# Interface substitutions in a minibinder against a VOC domain-containing protein

The target is a VOC domain-containing protein from Bacillota.

Target sequence: MKFKFSGINIYSKKPEVVFEFYKKLGFRVLEERSPDDKWYGAMLALQEDENEPMIWIWRQGDEDNSVICNHFVFSTNGKMDEIYENIVAAGIECKPPFTALWGGKELVLHDPEGNELLFL

Starting minibinder, 81 residues: GEEEARREIREVAGKISAKELIKFTIKKAREYGLSVKGIVQLVFAFLMEYHPRVAISLISMIHAYGMNNEEILEELEKYAS

The predicted pose of the binder on its target:
Amino acid sequence: MKFKFSGINIYSKKPEVVFEFYKKLGFRVLEERSPDDKWYGAMLALQEDENEPMIWIWRQGDEDNSVICNHFVFSTNGKMDEIYENIVAAGIECKPPFTALWGGKELVLHDPEGNELLFL
Amino acid sequence: GEEEARREIREVAGKISAKELIKFTIKKAREYGLSVKGIVQLVFAFLMEYHPRVAISLISMIHAYGMNNEEILEELEKYAS
Repeated sequence: MKFKFSGINIYSKKPEVVFEFYKKLGFRVLEERSPDDKWYGAMLALQEDENEPMIWIWRQGDEDNSVICNHFVFSTNGKMDEIYENIVAAGIECKPPFTALWGGKELVLHDPEGNELLFL
Repeated sequence: GEEEARREIREVAGKISAKELIKFTIKKAREYGLSVKGIVQLVFAFLMEYHPRVAISLISMIHAYGMNNEEILEELEKYAS
């Protein structure tokens, strides 16, 4: 399979606390949105290298029906269909890729613990 | 139409920042009469090719909040401003 680990999305009711933790651990802040933003978040990595995996930290919604799980994020580099075929060939149950609202293909898996893997 | 917009955007896409690319793409998409959905999709097509880290970051935000096309376009403009 030819895909890249791009990073992890972390969703939190207290994203500022999570953000400060990773800064102390040594992550560089590549970008931080205004704390007043409707969709507050930050982008971190250990290095500025474009190939370095990232941590995205987003404010989890406060609405009663909003529960967002963390994602492991992978980049397919245009090989989505090949990756899907390899997953199925490996015996992993997997729905086919779908076209998302933003216009590109996505594929979603869950590991045996229920962690979400998002392929872009 | 969209093909003309794509051609104009591609001429500069590899030479400009992600924010400049978003702004220019929205401008051209509007000039050629694309819908909100069309504008969003065109922006992400170019971002995935030329600035994939930015594209993935914005896609992740869309997932986090379940944004519709109008909200996505608003955020693209804000990000690029």

All structures and outcomes here are computed, so each verdict reflects a predicted interface score and not a measured affinity.

## R53S/M61R/A64R/Y65F

Made together in binder helix 4, R53S/M61R/A64R/Y65F is predicted to impair binding severely. In the starting design, R53 hydrogen-bonds to the backbone of target D49 and E52, while M61, A64 and Y65 cover an aromatic patch formed by target Y11, W39 and W58. Placing arginines on that patch may be costly, but the candidate has no reliable docked structure to show this. The starting design remains the incumbent.

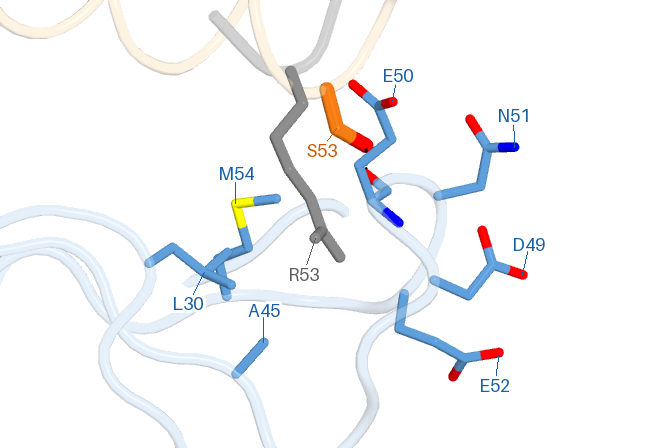
Binder R53S, with the old side chain in gray and the new in orange, near target L30, D49, E50, E52 and M54 in blue. Throughout, dashed lines are the polar contacts of just the one model drawn; the description keeps to bonds found in a majority of the models.

## R53H/I59Y/M61F/E71Y

With R53H/I59Y/M61F/E71Y, the modelled interaction gets much weaker. The incumbent's I59 fits against target W102 and L120, and M61 against target W39 and W58, whereas E71 in helix 5 has no consistent partner. Rigid rings at 59 and 61 could crowd these sites, although the model cannot place this binder with confidence and the cause stays open.

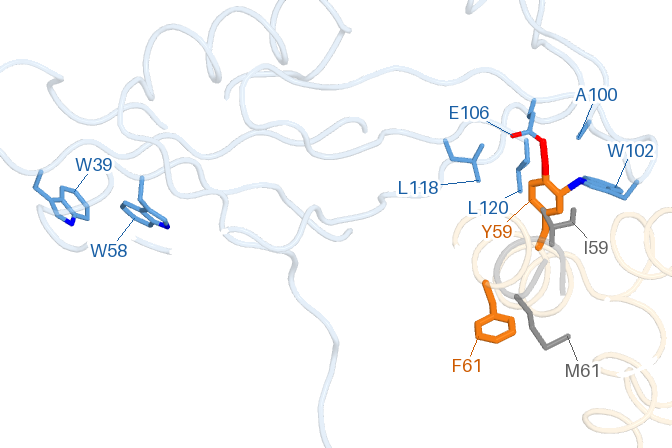
Binder I59Y/M61F with target W39, W58, W102 and L120.

## S57T/M61F/A64S/E71P

S57T/M61F/A64S/E71P is far inferior by the score. It adds a branch at S57, which hydrogen-bonds to target W56, and a hydroxyl at A64, which rests against target Y11 and W58. It also puts a ring at 61 and a proline, generally a helix breaker, in helix 5. Any of these might contribute, and no trustworthy complex is available to separate them.

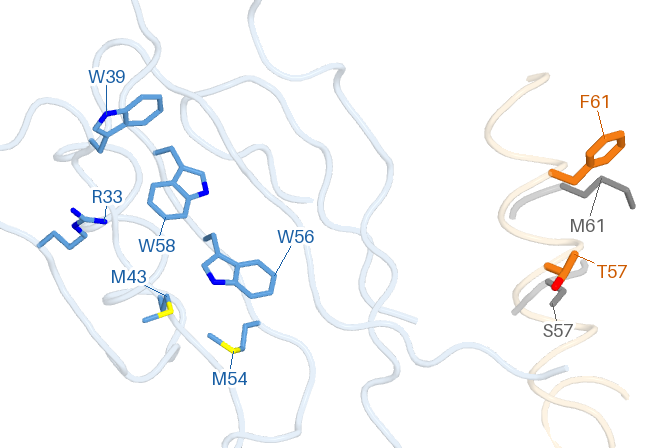
Binder S57T/M61F with target W39, M43, W56 and W58.

## Q41H/Y65F/N69Q

Q41H/Y65F/N69Q is predicted to improve binding and becomes the incumbent. In helix 3, H41 preserves the hydrogen bond to the target L101 backbone and the packing against target W102 and G103. In helix 5, the longer Q69 hydrogen-bonds to the backbone of target L101, a residue that N69 only grazes. F65 gives up the tyrosine's bonds to the backbone of target Y40 and R59, but lies against target W58 as well as W39. The extra reach and aromatic packing plausibly share the credit.

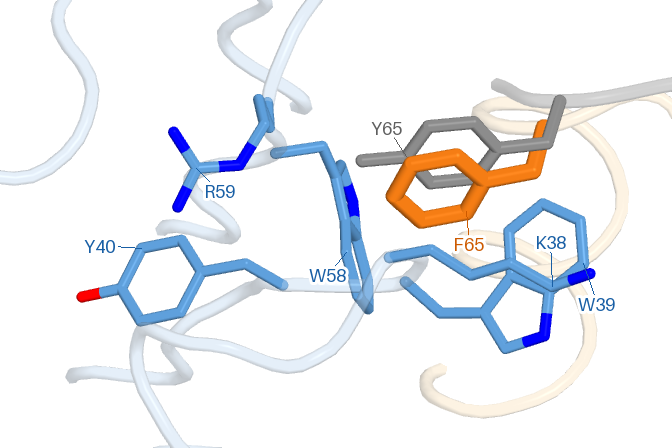
Binder Y65F with target W39, Y40, W58 and R59.

## S60T/F65A/E75A

By the model, the S60T/F65A/E75A candidate is less likely to bind than the incumbent. In helix 4, T60 replaces the serine's hydrogen bond to target N9 with packing. A65 still meets target W39 but no longer reaches target W58, and A75 in helix 5 loses the salt bridge to target R33. Each loss is a reasonable explanation, and none is isolated.

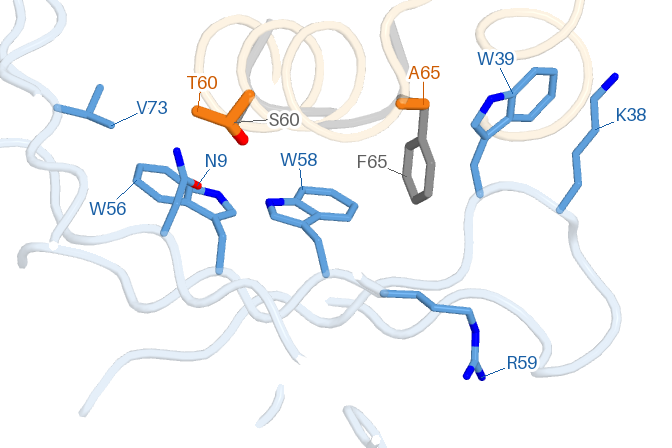
Binder S60T/F65A with target N9, W39, W56, W58 and V73.

## P52E/E71D

The modelled interaction gets stronger with P52E/E71D, and both substitutions are carried forward. P52 in helix 4 has no stable partner, whereas the new glutamate forms a salt bridge with target K4. D71 keeps the contact that E71 now makes with target W39, and binder M48 gains one with target W102. The charge pair may help, as may removing a helical proline or shortening the acid at 71.

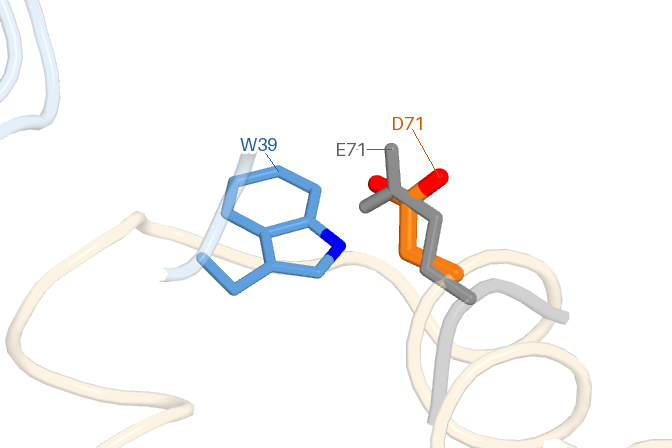
Binder E71D beside target W39.

## M48Y/I59Y/S60N/E75K

M48Y/I59Y/S60N/E75K makes binding far less likely, by the model. In the incumbent, M48 and I59 both lean on target W102, S60 bonds to target N9, and E75 pairs with target R33. The candidate enlarges the first three and reverses the charge of the last. Crowding and repulsion are plausible but conjectural, since its position on the target is uncertain.

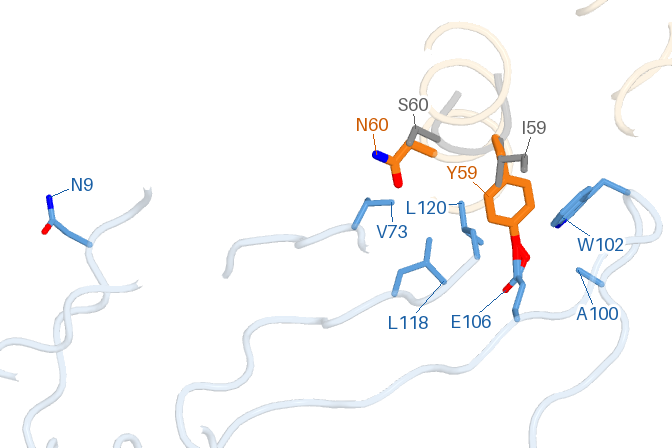
Binder I59Y/S60N with target N9, V73, W102 and L120.

## V43T/S60G

V43T/S60G leaves the modelled interaction essentially unchanged and is not adopted. Position 43 in helix 3 makes no lasting contact as either residue. G60 forfeits the hydrogen bond to target N9 and only skims target N9, Y11 and W58, while binder I62 gains contact with target W102 and binder H63 with target H71. The serine hydroxyl appears dispensable, perhaps because neighbouring packing compensates.

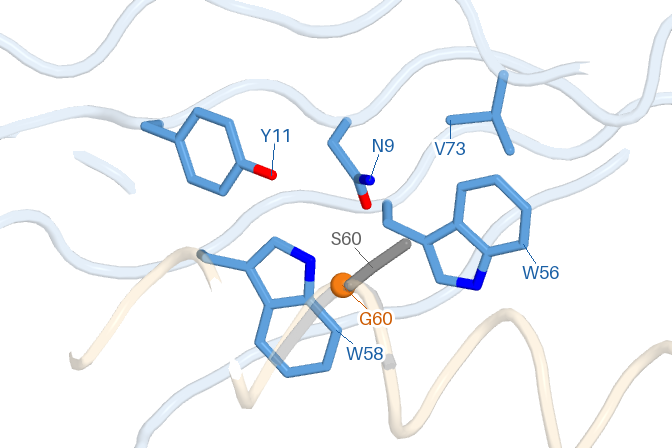
Binder S60G with target N9, Y11 and W58.

## A64K/K78E

A large loss of predicted binding follows A64K/K78E. K64 retains target Y11 but exchanges target W58 for target I68, suggesting that a long, charged chain does not fit where alanine sits. In helix 5, K78 forms a salt bridge with target D37, whereas E78 brings a like charge near it. Relief of the lysine's repulsion from target R33 seems insufficient to offset these changes.

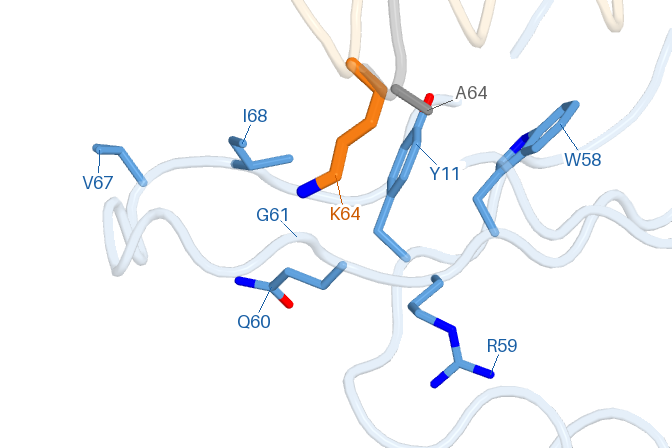
Binder A64K with target Y11, W58 and I68.

## K37E/S60G/N68T/K78R

K37E/S60G/N68T/K78R is superior by the score and takes over as incumbent. Neither E37 in helix 3 nor T68 in the loop engages the target steadily, and R78, like the lysine, pairs with target D37 close to target R33. G60 again gives up the bond to target N9. Binder H63 shifts its packing from target E106 to target V67 and H71, and the bridge from binder E52 to target K4 disappears. Since S60G is neutral alongside V43T, the contacts do not identify the source of the gain.

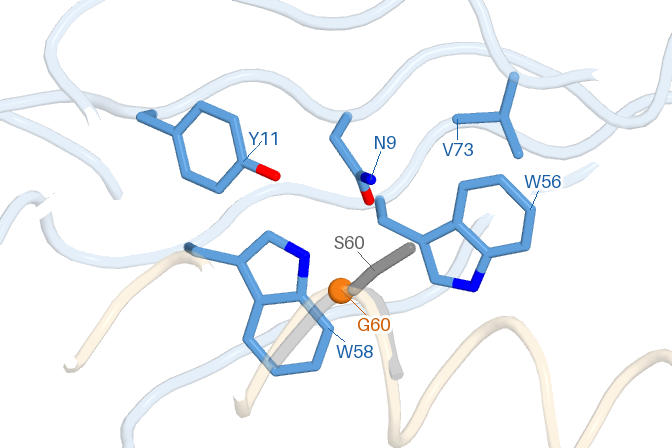
Binder S60G amid target N9, Y11, W56, W58 and V73.

## S57Y/I59M

The modelled interaction becomes far weaker with S57Y/I59M. M59 keeps the isoleucine's partners, target W102 and L120. The small S57 sits against target M43 and hydrogen-bonds to target W56; Y57 loses that bond, spreads over target E31, G41 and A42, and bonds to target R33 and W58. A wider footprint need not be a better fit, and the ring may disturb how helix 4 seats.

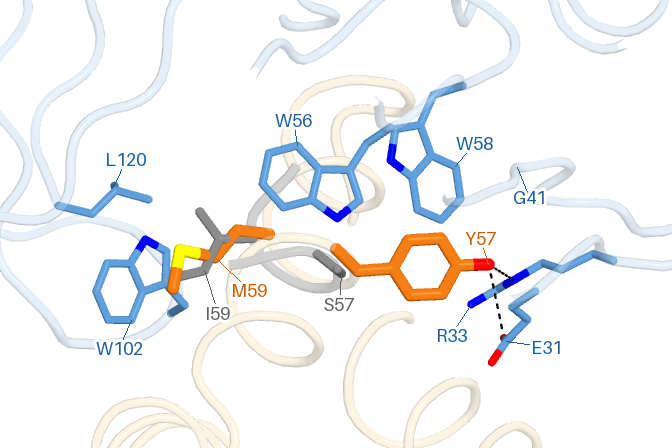
Binder S57Y/I59M with target E31, R33, W56, W58, W102 and L120.

## H41N/M61R

H41N/M61R is expected to impair binding greatly. The shorter N41 holds on to target G103 but loses both target W102 and the backbone bond to target L101. R61 still touches target W58 and bonds to the target W39 backbone, yet it brings a positive charge near target R33, where methionine is neutral. Binder H63 also loses target V67 and H71, so the damage may be spread across the interface.

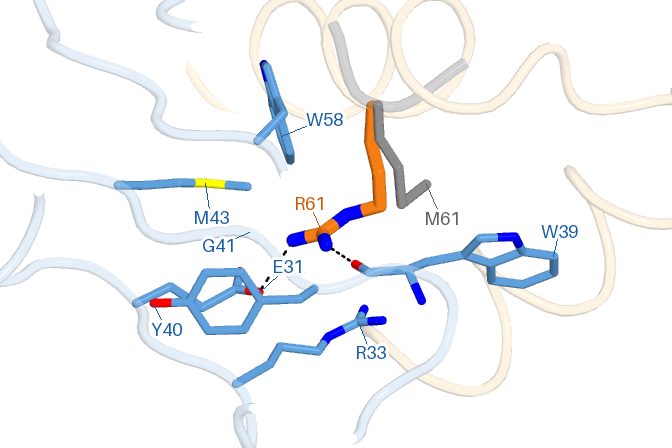
Binder M61R with target R33, W39 and W58.

## L58N/D71E

By the score, L58N/D71E is markedly inferior to the incumbent. N58 in helix 4 gains a hydrogen bond to target R33, which leucine only brushes, and E71 stays on target W39, but binder S57 loses its bond to target W56. These modest changes hardly explain so large a drop. One possibility is that L58 supports the binder's own hydrophobic core.

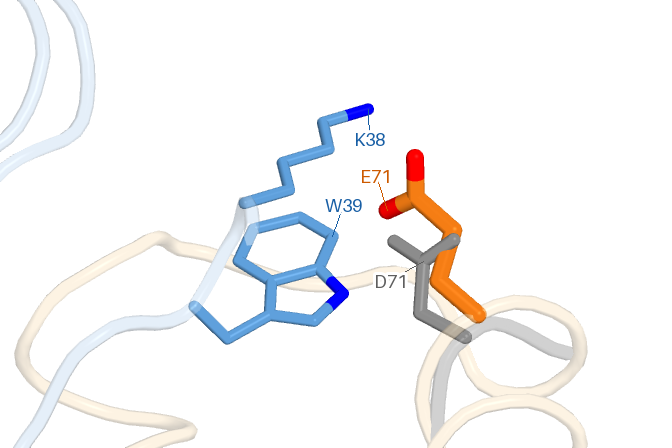
Binder D71E with target K38 and W39.

## G60F/M67W

G60F/M67W weakens the modelled interaction. Unlike glycine, F60 presses against target N9, W56, W58, V73 and L118, but binder S57, I59 and M61 lose packing with target W56, L120 and W39, respectively. The ring may be propping helix 4 away from the target strands. In the loop, W67 also abandons the methionine's contact with target W39 and scarcely reaches target L101.

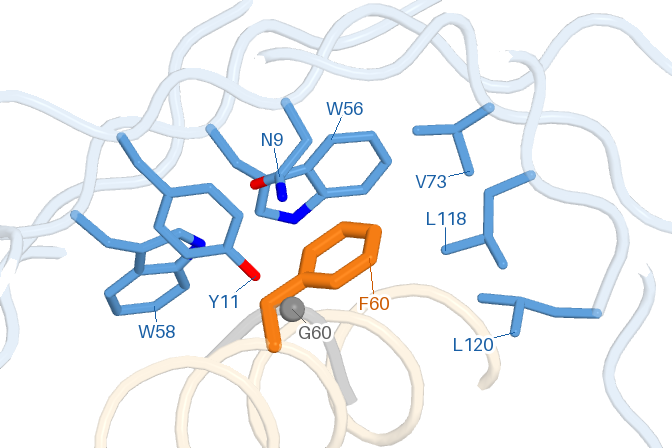
Binder G60F with target N9, W56, W58, V73 and L118.

## M67L/R78E

The model rates M67L/R78E less likely to bind. L67 preserves the contact with target W39, whereas E78 loses the salt bridge to target D37 and finds no replacement. Binder M48 also leaves target W102, and binder S57 no longer bonds to target W56. Both candidates with E78 fare poorly, consistent with a preference for positive charge there, though each carries a second substitution.

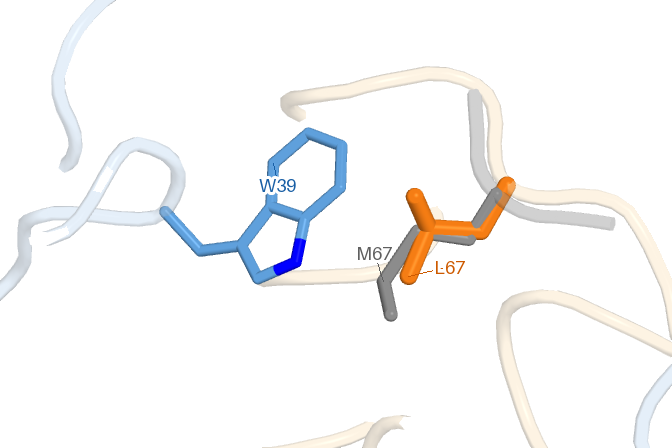
Binder M67L beside target W39.

## T25S/Y79H

Predicted binding improves with T25S/Y79H, making this candidate the incumbent. Position 25 in helix 2 has no regular target partner before or after. H79 in helix 5 drops the tyrosine's hydrogen bond and packing with target E31, while binder M61 gains contact with target R33. The interaction with target E31 thus appears unnecessary, but the contacts leave the improvement largely unexplained.

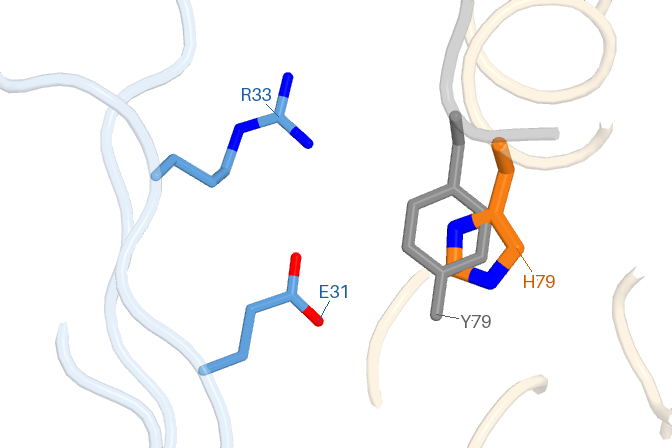
Binder Y79H with target E31 and R33.

## E52Y/R53H

E52Y/R53H is inferior by the score. Y52 keeps the hydrogen bond that the binder's glutamate now makes to target S75 and adds packing there. H53 engages only target E50, whereas R53 also reaches target M54 and the backbone of target D49 and E52. The reduced reach at 53 or the lost charge at 52 could be responsible.

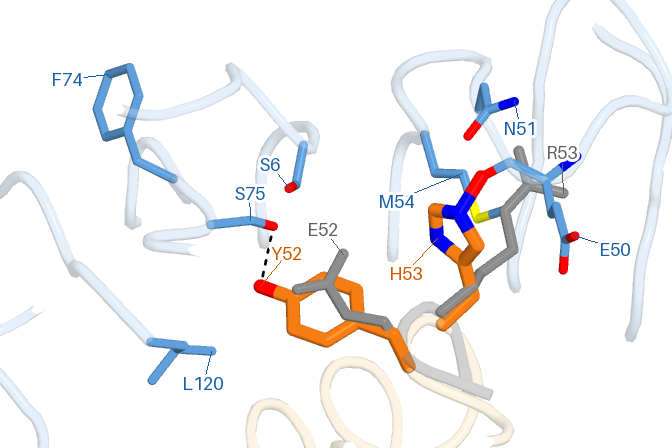
Binder E52Y/R53H with target E50, M54 and S75.

## V40I/F65L/E74Y

With V40I/F65L/E74Y, the design is much less likely to bind, by the model. I40 in helix 3 stays against target W102, and Y74 in helix 5 loses only a glancing contact with target W39. L65 moves from target W39 and R59 to target Y40, and binder D71 also leaves target W39. Poorer coverage of that tryptophan is a plausible cause.

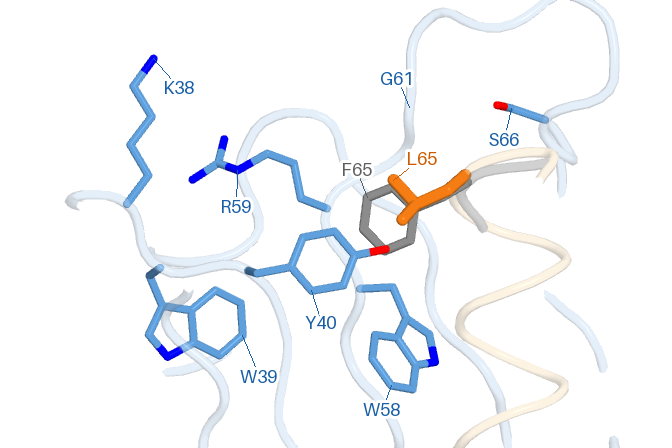
Binder F65L with target W39, Y40 and R59.

## F44L/R53V

F44L/R53V is about level with the incumbent by the score, and the incumbent is retained. L44 in helix 3 still meets target W102, although binder V40 no longer does. V53 trades the arginine's backbone bonds and packing for contact with target M43, and binder E74 gains a salt bridge to target K38. Arginine at 53 therefore seems replaceable when other contacts compensate.

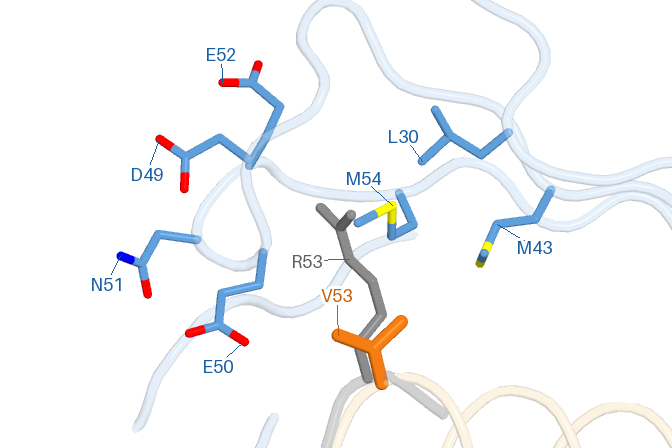
Binder R53V with target M43, D49, E50, E52 and M54.

## Final design

The best design overall is the T25S/Y79H candidate, which carries T25S/K37E/Q41H/P52E/S60G/Y65F/N68T/N69Q/E71D/K78R/Y79H relative to the start. It is far superior to the starting design by the score, and its interface is predicted with confidence.

Final sequence: GEEEARREIREVAGKISAKELIKFSIKKAREYGLSVEGIVHLVFAFLMEYHERVAISLIGMIHAFGMTQEDILEELERHAS

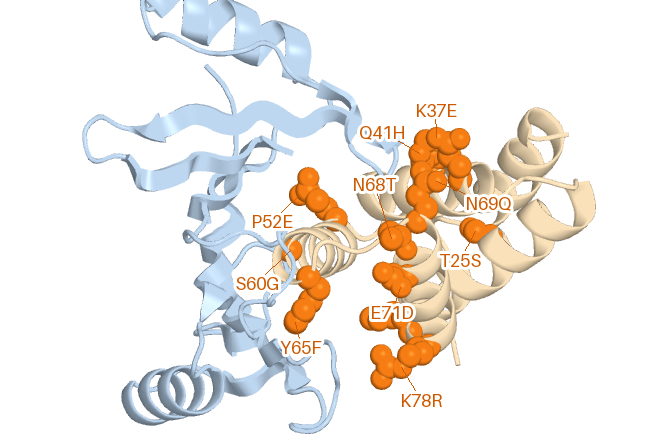
The final complex, with the target in pale blue, the binder in pale orange and side chains that differ from the start as orange spheres.

## What the predictions favor

The predictions favor a helix 4 that lies close against the target strands, with small residues at its centre: serine at 57 to bond with target W56, glycine or serine at 60, and alanine at 64 against target Y11 and W58. Around them, I56 and I59 cover target L120, H63 bonds to target E106, and the flexible, uncharged M61 and an aromatic residue at 65 meet target W39, supported by binder M67 and D71.

A second anchor surrounds target W102 with the hydrophobic binder residues V40, F44, M48, I59 and I62, while H41 and Q69 hydrogen-bond to the target L101 backbone. At the rim, the favored designs have an acid at 75 for target R33, a base at 78 for target D37, and glutamate at 52 near target K4 and S75. Position 53 can use either arginine's backbone bonds or, alongside F44L, valine's packing.

The predictions disfavor bulk at 57 or 60, long cationic chains at 61 or 64, aliphatic replacements at 65, asparagine at 41 or 58, and charge reversal at 75 or 78. Because every candidate combines substitutions, these preferences are inferences, best supported where a pattern recurs.